Side-chain requirements for an antibody Fv against a DUF4440 domain

A surface of interspersed acids and bases poses a chemical problem: a charge that complements one residue may repel its neighbour, and any buried polar group needs a partner to replace water. The site considered here, on a DUF4440 domain-containing protein from Candidatus Pelagibacterales, is such a surface, with some aromatic and aliphatic groups among the charges. All structures and binding outcomes below are predicted by computation, and none is measured.

Target: MSILEKLNKAIMEKDGAAAGELVHDDYKMFSHLKGEYVHMGKAGMVEAVSKGMMSPAKYRILFENDEIGFDHAYVTYQDGNTEALMCCWKFKDGKIIEVETGATKIPK

Starting Fv: VH: EVQLQQSGAELVKPGASVKLSCTSSGFTSTSLNMQWVKQRPEEGLEWIGRIAPERGITKYDPKFQGKATITVDTSSNTAYLQLNSLTSEDTALYYCTRWDQNKYTDRLYWGQGTLVTVSA VL: DIQMTQSPASLSASVGETVTITCRASGNIDDDLSWFQQKQGKSPQLLVYSTSFLADGVPSRFSGSGSGTQYSLKINSLQPEDFGTYYCQHDYLGIRTFGGGTKLEIK

The two are predicted to dock like this:
């Protein structure tokens, strides 16, 4: 399984520990919506996975190699809102070090 | 020890400019996303703006467009707030803030505040 | 631009009481609302982010809730150290706005 397949599996299973093993200690997330790196680092990502804050559906890997990956999912959050989420992932030393997100809000 | 150290108090005349500084130390995050917040005496908090230097993005509350300029020197881990055309309305305590993110915690840190007094 | 209306402006309560502070946005802020506490003479501190998530080290007697344009901070079993001023803040499209504040005084 690729690193992105393992990550999606960890998210689906709410396995924050498994997600944390895939993620570099210097992990950071850039939000296109806010135009900044958000406060969620590795610790926050592990907690979000463990708490089941994201429910991906129709997950697709568009491209992945050892340096970069692109995927898409319809992600539903705990408030019931759904986004069509496209992510660009960067890898370092076999771990996820950065994600850049673009989201389209899906009306209920 | 994670710390935001702000420059000392300023006493300035109306119409002048001032440049405040905020230096980060002990942060594990490499992202220098810095914010500035104003608090006038006996008043609430006002968000001024923030800078995300890695992407060249600076955003301001519309009330501070033209009044405030936020910059960063990444080599010294120092953010700056320049305030122009000072009036008595600019007399306030000015805070800087920064997130620290790592494998153990995500925390928002505040500087100690810098008092700017605009006096004739 | 999103306006924030925070109420009440001031509140007196006794130790052990439960209090609720509300914040209303002029438009939908997608649950991106934070709560801050400022004690007299000190820097503000984050209590709640993303509507309902407690910041590190915040006691569980604090809870945030809300959606759309209506948000609340609840403090159960008020303690003497909870005295101070509380601010909501939205973060929508990277522009942030504080509410007007609620001064919480102990009877």
């Amino acid at each position: 399984m690729s690193i992105l397949e393992k990550l999606n599996k960890a998210i689906m299973e709410k396995d924050g520990a498994a997600a944390g093993e895939l993620v570099h200690d210097d992990y950071k997330m850039f939000s296109h919506l806010k135009g900044e790196y958000v406060h969620m680092g590795k610790a926050g990502m592990v907690e979000a996975v463990s708490k089941g804050m994201m429910s991906p559906a129709k997950y697709r890997i568009l491209f992945e190699n050892d340096e970069i990956g692109f995927d898409h999912a319809y992600v539903t959050y705990q408030d019931g809102n759904t986004e069509a989420l496209m992510c660009c992932w960067k890898f370092k030393d076999g771990k996820i070090i950065e994600v850049e997100t673009g989201a389209t809000k899906i009306p209920k | 020890e994670v710390q935001l150290q702000q420059s000392g108090a300023e006493l300035v005349k109306p119409g002048a400019s001032v440049k405040l500084s905020c230096t980060s130390s002990g942060f594990t995050s490499t992202s220098l996303n810095m914010q500035w917040v104003k608090q006038r005496p006996e008043e609430g908090l006002e968000w001024i703006g923030r800078i995300a230097p890695e992407r060249g993005i600076t955003k301001y509350d519309p009330k501070f467009q033209g009044k405030a300029t936020i910059t960063v020197d990444t080599s010294s881990n120092t953010a700056y707030l320049q305030l122009n055309s000072l009036t008595s309305e600019d007399t306030a305590l000015y805070y800087c803030t920064r997130w620290d993110q790592n494998k153990y915690t995500d925390r928002l840190y505040w500087g100690q505040g810098t008092l700017v007094t605009v006096s004739a | 631009d999103i306006q924030m209306t925070q109420s009440p402006a001031s509140l007196s309560a006794s130790v052990g009481e439960t209090v609720t502070i509300t914040c209303r946005a002029s438009g939908n802020i997608d649950d991106d609302l934070s709560w801050f506490q400022q004690k007299q003479g000190k820097s503000p501190q984050l209590l709640v982010y993303s509507t309902s998530f407690l910041a590190d080290g915040v006691p569980s007697r604090f809870s945030g809730s809300g959606s759309g344009t209506q948000y609340s901070l609840k403090i159960n079993s008020l303690q003497p150290e909870d005295f101070g001023t509380y601010y909501c803040q939205h973060d929508y499209l990277g522009i942030r706005t504080f509410g007007g504040g609620t001064k919480l005084e102990i009877k």

Numbering is sequential along each chain. Binder residues are marked VH or VL, and unmarked residues belong to the target. The parent sequence is the best design at the time of each trial.

Trial 1. If VL Y49R is applied, binding is predicted to rise. This framework tyrosine rests against H39, whereas arginine hydrogen-bonds to its backbone. VH W99 also gains a hydrogen bond to H39, although VH Q101 loses one. The altered bonding around this histidine may explain the gain, and the mutation is kept.

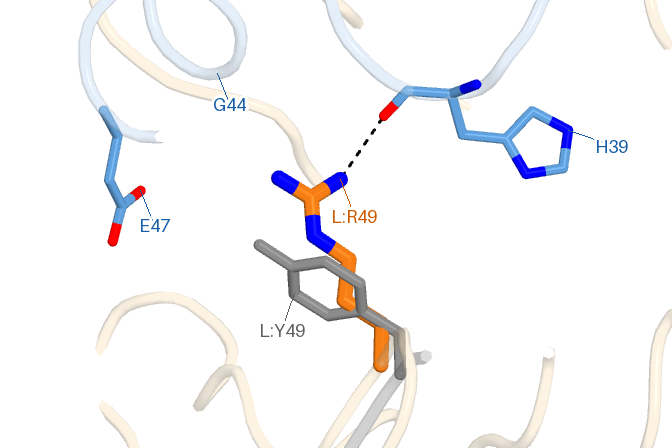
VL Y49R near H39, G44 and E47, with the old side chain gray, the new one orange and target residues blue. The close-ups each come from a single predicted structure, whose polar contacts are dashed; the discussion ignores those that don't recur across predictions.

Trial 2. For VH T30D + VL D31E + VL D32S, predicted affinity declines. VL S32 offers K34 only a hydrogen bond in place of a salt bridge, and VL E31 leaves a negative charge beside D79. VH D30 makes no stable contact. Weaker pairing with K34 is a plausible cause, but is not tested separately.

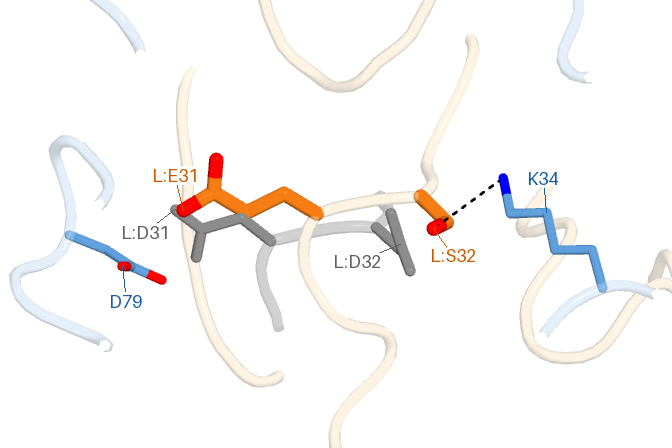
VL D31E + VL D32S beside K34 and D79.

Trial 3. VH E54W + VH W99H + VH D106W should come out far behind the parent sequence. No reliable binding mode emerges. In the parent, VH E54 lies against Y37, VH W99 engages H39, and VH D106 bonds to the backbone of G41 and G44. A bulky indole may not fit so near the main chain, though any of the mutations could be responsible.

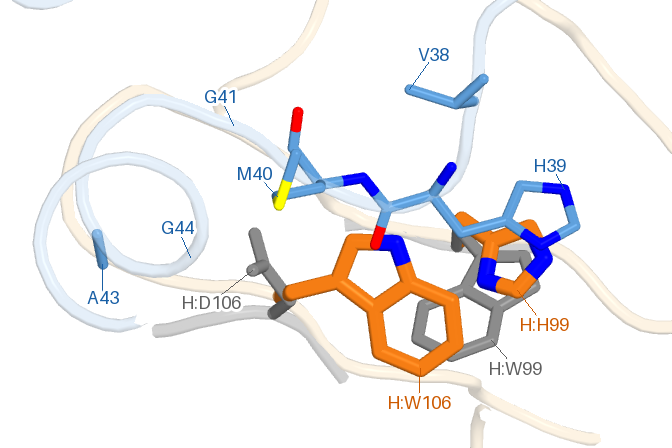
VH D106W + VH W99H, overlaid on the earlier pose, near V38 to G41, A43 and G44.

Trial 4. VH A52D + VH Q101S + VH Y104N is predicted to be a stronger binder. In CDR-H2, VH D52 contacts Y37 where alanine touched E36, and nearby VH E54 gains a salt bridge to K28 and a hydrogen bond to Y37. In CDR-H3, the smaller VH S101 keeps H39 but gives up V38 and M40, while position 104 still only grazes A43. The CDR-H2 gains may underlie the improvement, and all three mutations carry forward.

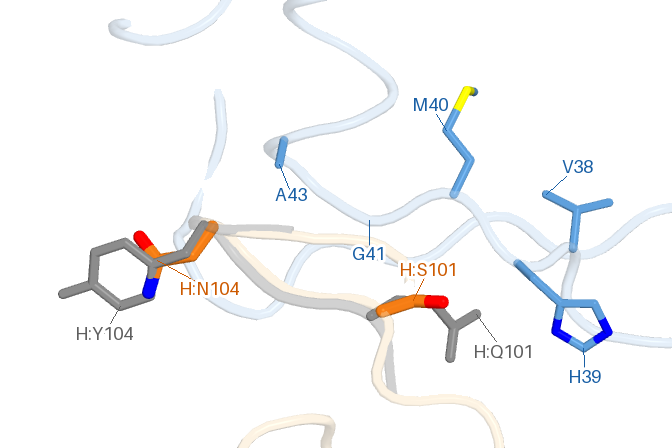
VH Q101S + VH Y104N near V38 to G41 and A43.

Trial 5. With VH L32N + VH D106N + VL R49Y, binding is expected to fall. VH N106 lacks the aspartate's bonds to the G41 and G44 backbone, and the restored VL tyrosine packs against H39 and M40 without arginine's hydrogen bond. VH position 32 has no persistent contact before or after. The lost backbone bonds offer a likely explanation.

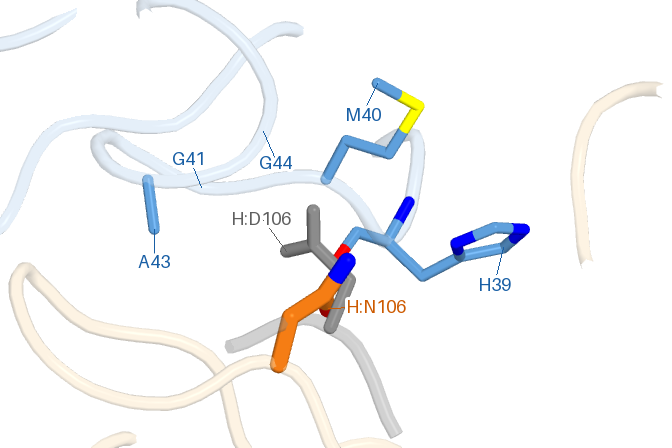
VH D106N near H39 to G41, A43 and G44.

Trial 6. For VH R50K, modelled affinity drops. Lysine preserves the salt bridge to E36 and the bonds to the K34 and G35 backbone, but loses the packing against E36 that the flat guanidinium group can provide. VH E54 also parts from K28 and Y37. Charge alone thus seems insufficient at this CDR-H2 position.

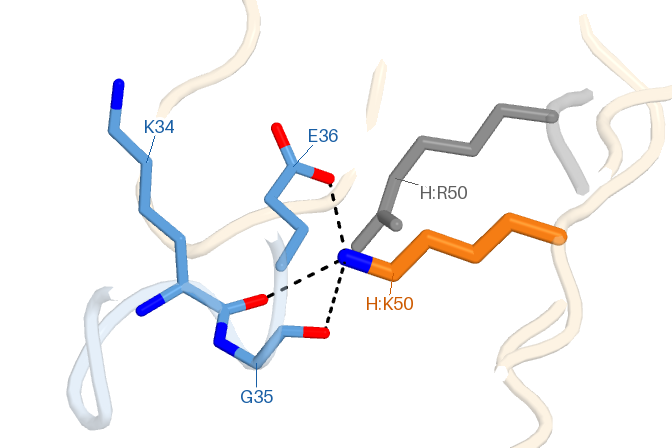
VH R50K beside K34, G35 and E36.

Trial 7. Tested alone, VH D106N should rank far below the parent sequence. The amide bonds to the backbone of H39 and M40 instead of G41 and G44, while VH N102 loses a backbone bond to K42 and VH E54 leaves Y37. In this background the carboxylate, a strong acceptor for backbone NH groups, appears to anchor CDR-H3.

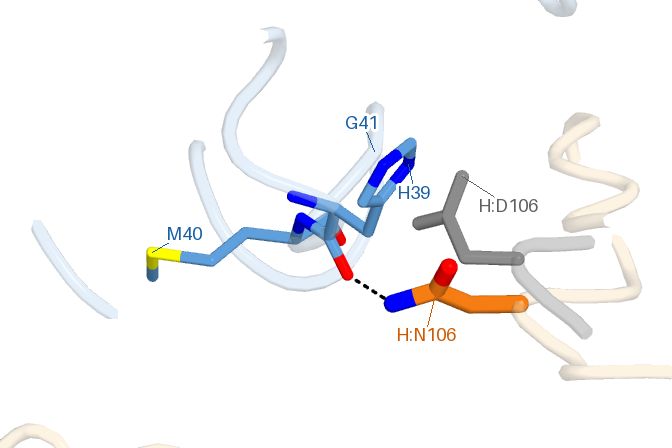
VH D106N near H39, M40 and G41, with the old binder overlaid on the new pose.

Trial 8. As a variant of the parent, VH R55T + VH D106N + VL R49Y is computed to bind more tightly. VH T55 gives up the arginine's contacts with F30, Y37, E98 and E100, but VH S31 and VH L32 in CDR-H1 now pack against Y37, and VH S31 bonds to K28. VH N106 hydrogen-bonds to H39 and touches G44, and VL Y49 bonds to E47. Since the latter two mutations also occur in trial 5, removing the arginine may be what allows this arrangement. This variant becomes the parent sequence.

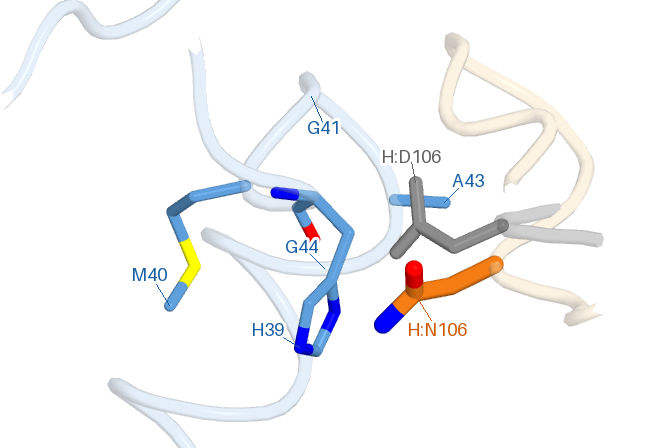
VH D106N near H39 to G41, A43 and G44.

Trial 9. If VH L32N + VH N33L + VH T55R is applied, predicted binding falls sharply. Arginine recovers F30, Y37 and E100, but VH N32 loses the leucine's packing along Y37, V38 and H39, and VH L33 cannot hydrogen-bond to E36. VH N106 also releases H39 and G44. The regained contacts apparently fail to compensate.

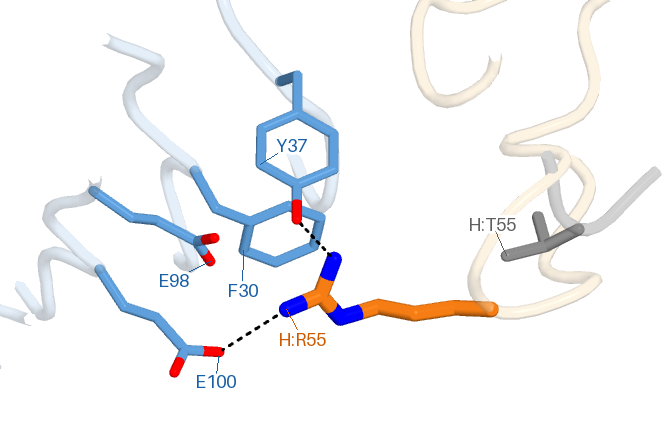
VH T55R near F30, Y37, E98 and E100.

Trial 10. For VH T55R alone, computed affinity declines steeply. Where threonine has no lasting contact, arginine pairs with E98 and E100, touches F30 and bonds to Y37. However, the Fv shifts, taking VH S31 off Y37 and VH L32 off Y37 and V38. This reversal isolates the value of threonine in this background and suggests that the salt bridges come at the expense of better CDR-H1 packing.

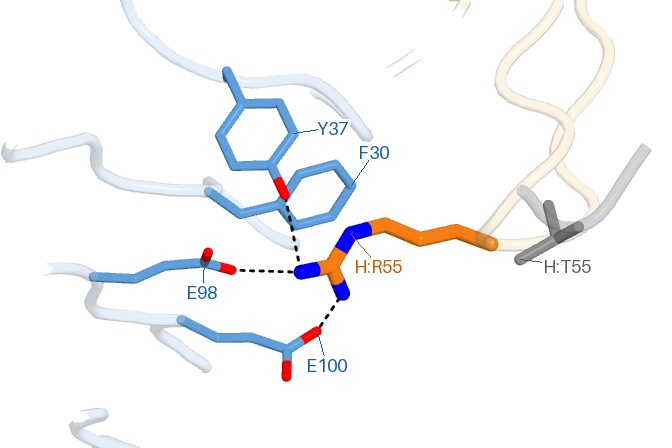
VH T55R near F30, Y37, E98 and E100, with the old binder overlaid on the new pose.

Trial 11. VH E54F is expected to trail the parent sequence. The glutamate's salt bridge to K28 disappears, and the phenyl ring finds no consistent partner despite the nearby Y37. This CDR-H2 position appears better served by a carboxylate that complements the lysine.

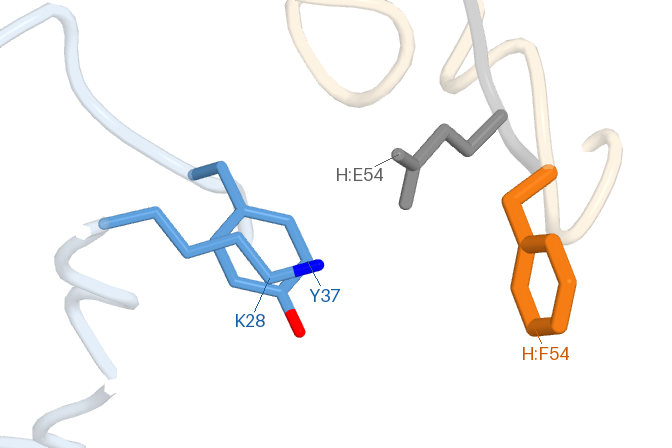
VH E54F near K28 and Y37.

Trial 12. VH L32F + VH N33H + VH K103Y is modelled as a much weaker binder. VH F32 keeps Y37 but loses V38 and H39, whereas VH H33 preserves the hydrogen bond to E36. VH Y103 exchanges the salt bridge to D25 for a backbone bond and leaves K42, and VH N102 loses its bond to A43. Both poorer packing and the missing charge may contribute.

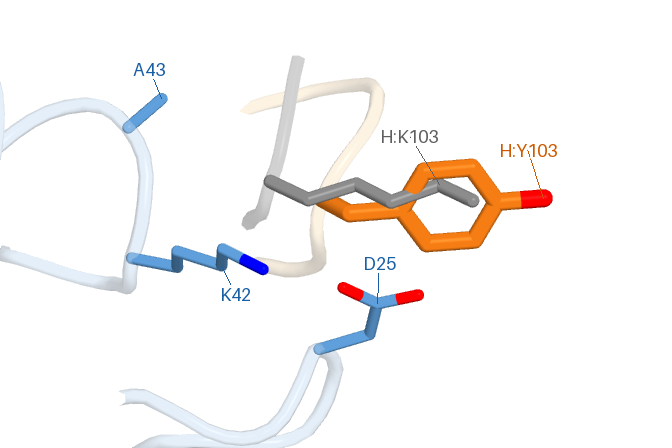
VH K103Y near D25, K42 and A43.

Trial 13. With VL Y49A + VL F53Y + VL L93V, binding is predicted to go down. VL A49 is too short to maintain the tyrosine's contacts with H39 and E47. VL Y53, in CDR-L2, retains M53 but not K51 or Q78, while VL V93 still meets L33. The loss therefore probably arises at the first two positions.

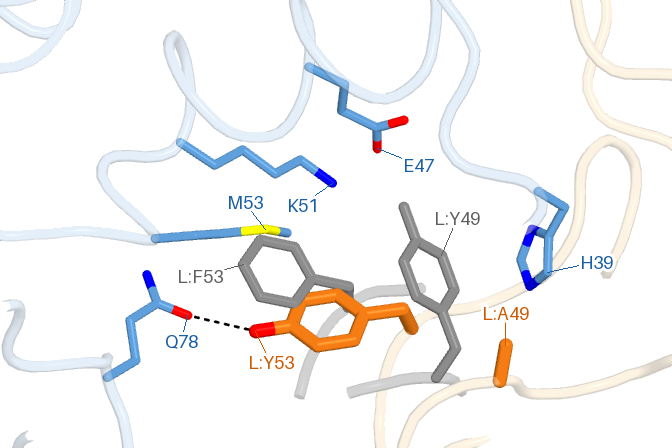
VL F53Y + VL Y49A near H39, E47, K51, M53 and Q78.

Trial 14. For VH S101Q + VH N104D + VL D30G, predicted affinity is greatly reduced. The complex cannot be modelled with confidence, so no new contacts explain the result. The mutations replace a serine bonded to the H39 backbone, add a charge near A43 and remove the acid paired with K105. Their effects cannot be separated.

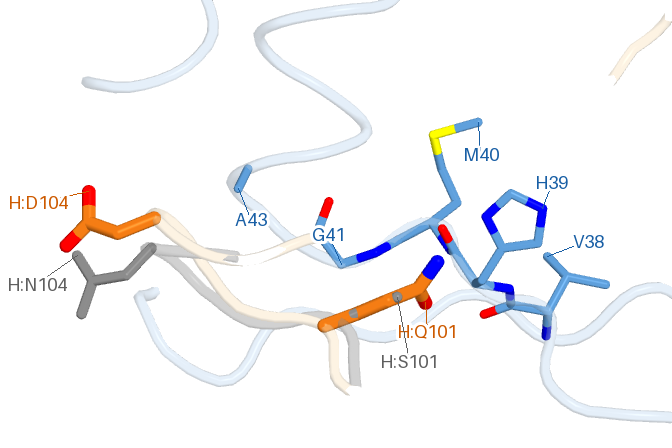
VH S101Q + VH N104D, overlaid on the earlier pose, near V38 to G41 and A43.

Trial 15. VH N33L should finish behind the parent sequence. Leucine, similar in size to asparagine, still packs against E36 but cannot donate a hydrogen bond. Placing hydrocarbon beside that carboxylate is the likely penalty.

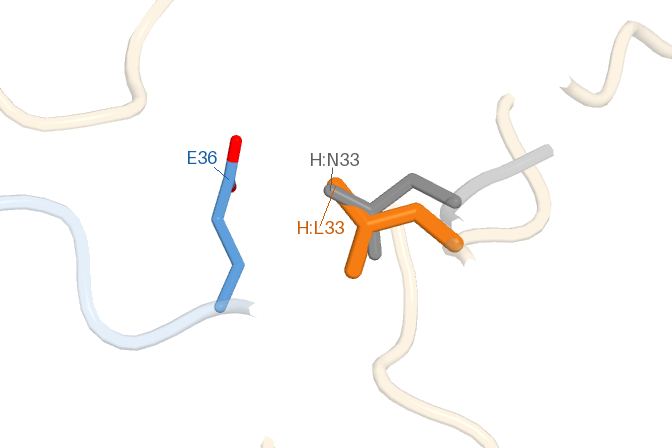
VH N33L beside E36.

The best design overall is that of trial 8, carrying VH A52D + VH R55T + VH Q101S + VH Y104N + VH D106N, with VL back at its starting sequence. It is predicted to bind far better than the starting Fv, although confidence in its interface is only moderate.

Final Fv: VH: EVQLQQSGAELVKPGASVKLSCTSSGFTSTSLNMQWVKQRPEEGLEWIGRIDPETGITKYDPKFQGKATITVDTSSNTAYLQLNSLTSEDTALYYCTRWDSNKNTNRLYWGQGTLVTVSA VL: DIQMTQSPASLSASVGETVTITCRASGNIDDDLSWFQQKQGKSPQLLVYSTSFLADGVPSRFSGSGSGTQYSLKINSLQPEDFGTYYCQHDYLGIRTFGGGTKLEIK

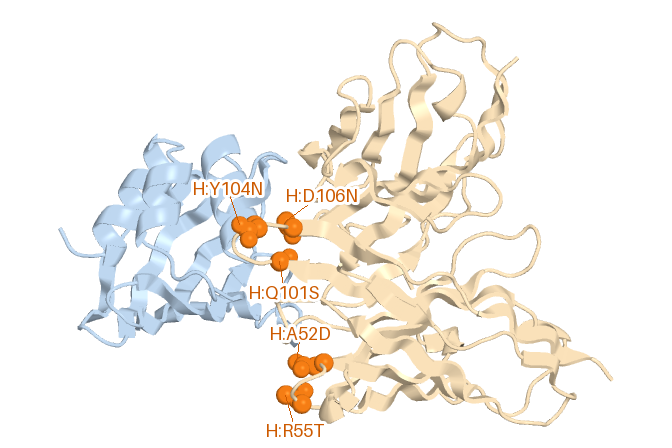
The final complex, with the target pale blue, the binder pale orange and side chains that differ from the start as orange spheres.

The predictions favor a binder that closely follows the target from K34 to H39. E36 is best met by arginine at VH 50 and a hydrogen-bond donor at VH 33, and Y37 to H39 by leucine at VH 32. Around H39 sit VH W99, the small polar VH S101 and VH N106, and VL Y49, which also reaches E47. Charge pairs surround this core: VH E54 with K28, VH K103 with D25, VL D30 with K105, and VL D32 and VL D91 with K34. Of these, only the first is tested in isolation.

The predictions also favor short threonine over arginine at VH 55 in the final background, despite the salt bridges forgone. Asparagine at VH 106 succeeds only alongside that threonine and should not be introduced alone. Other changes to avoid are lysine at VH 50, nonpolar residues at VH 33 or VH 54 and, on the weaker evidence of combined mutations, a bulky ring at VH 106 or truncation of VL Y49.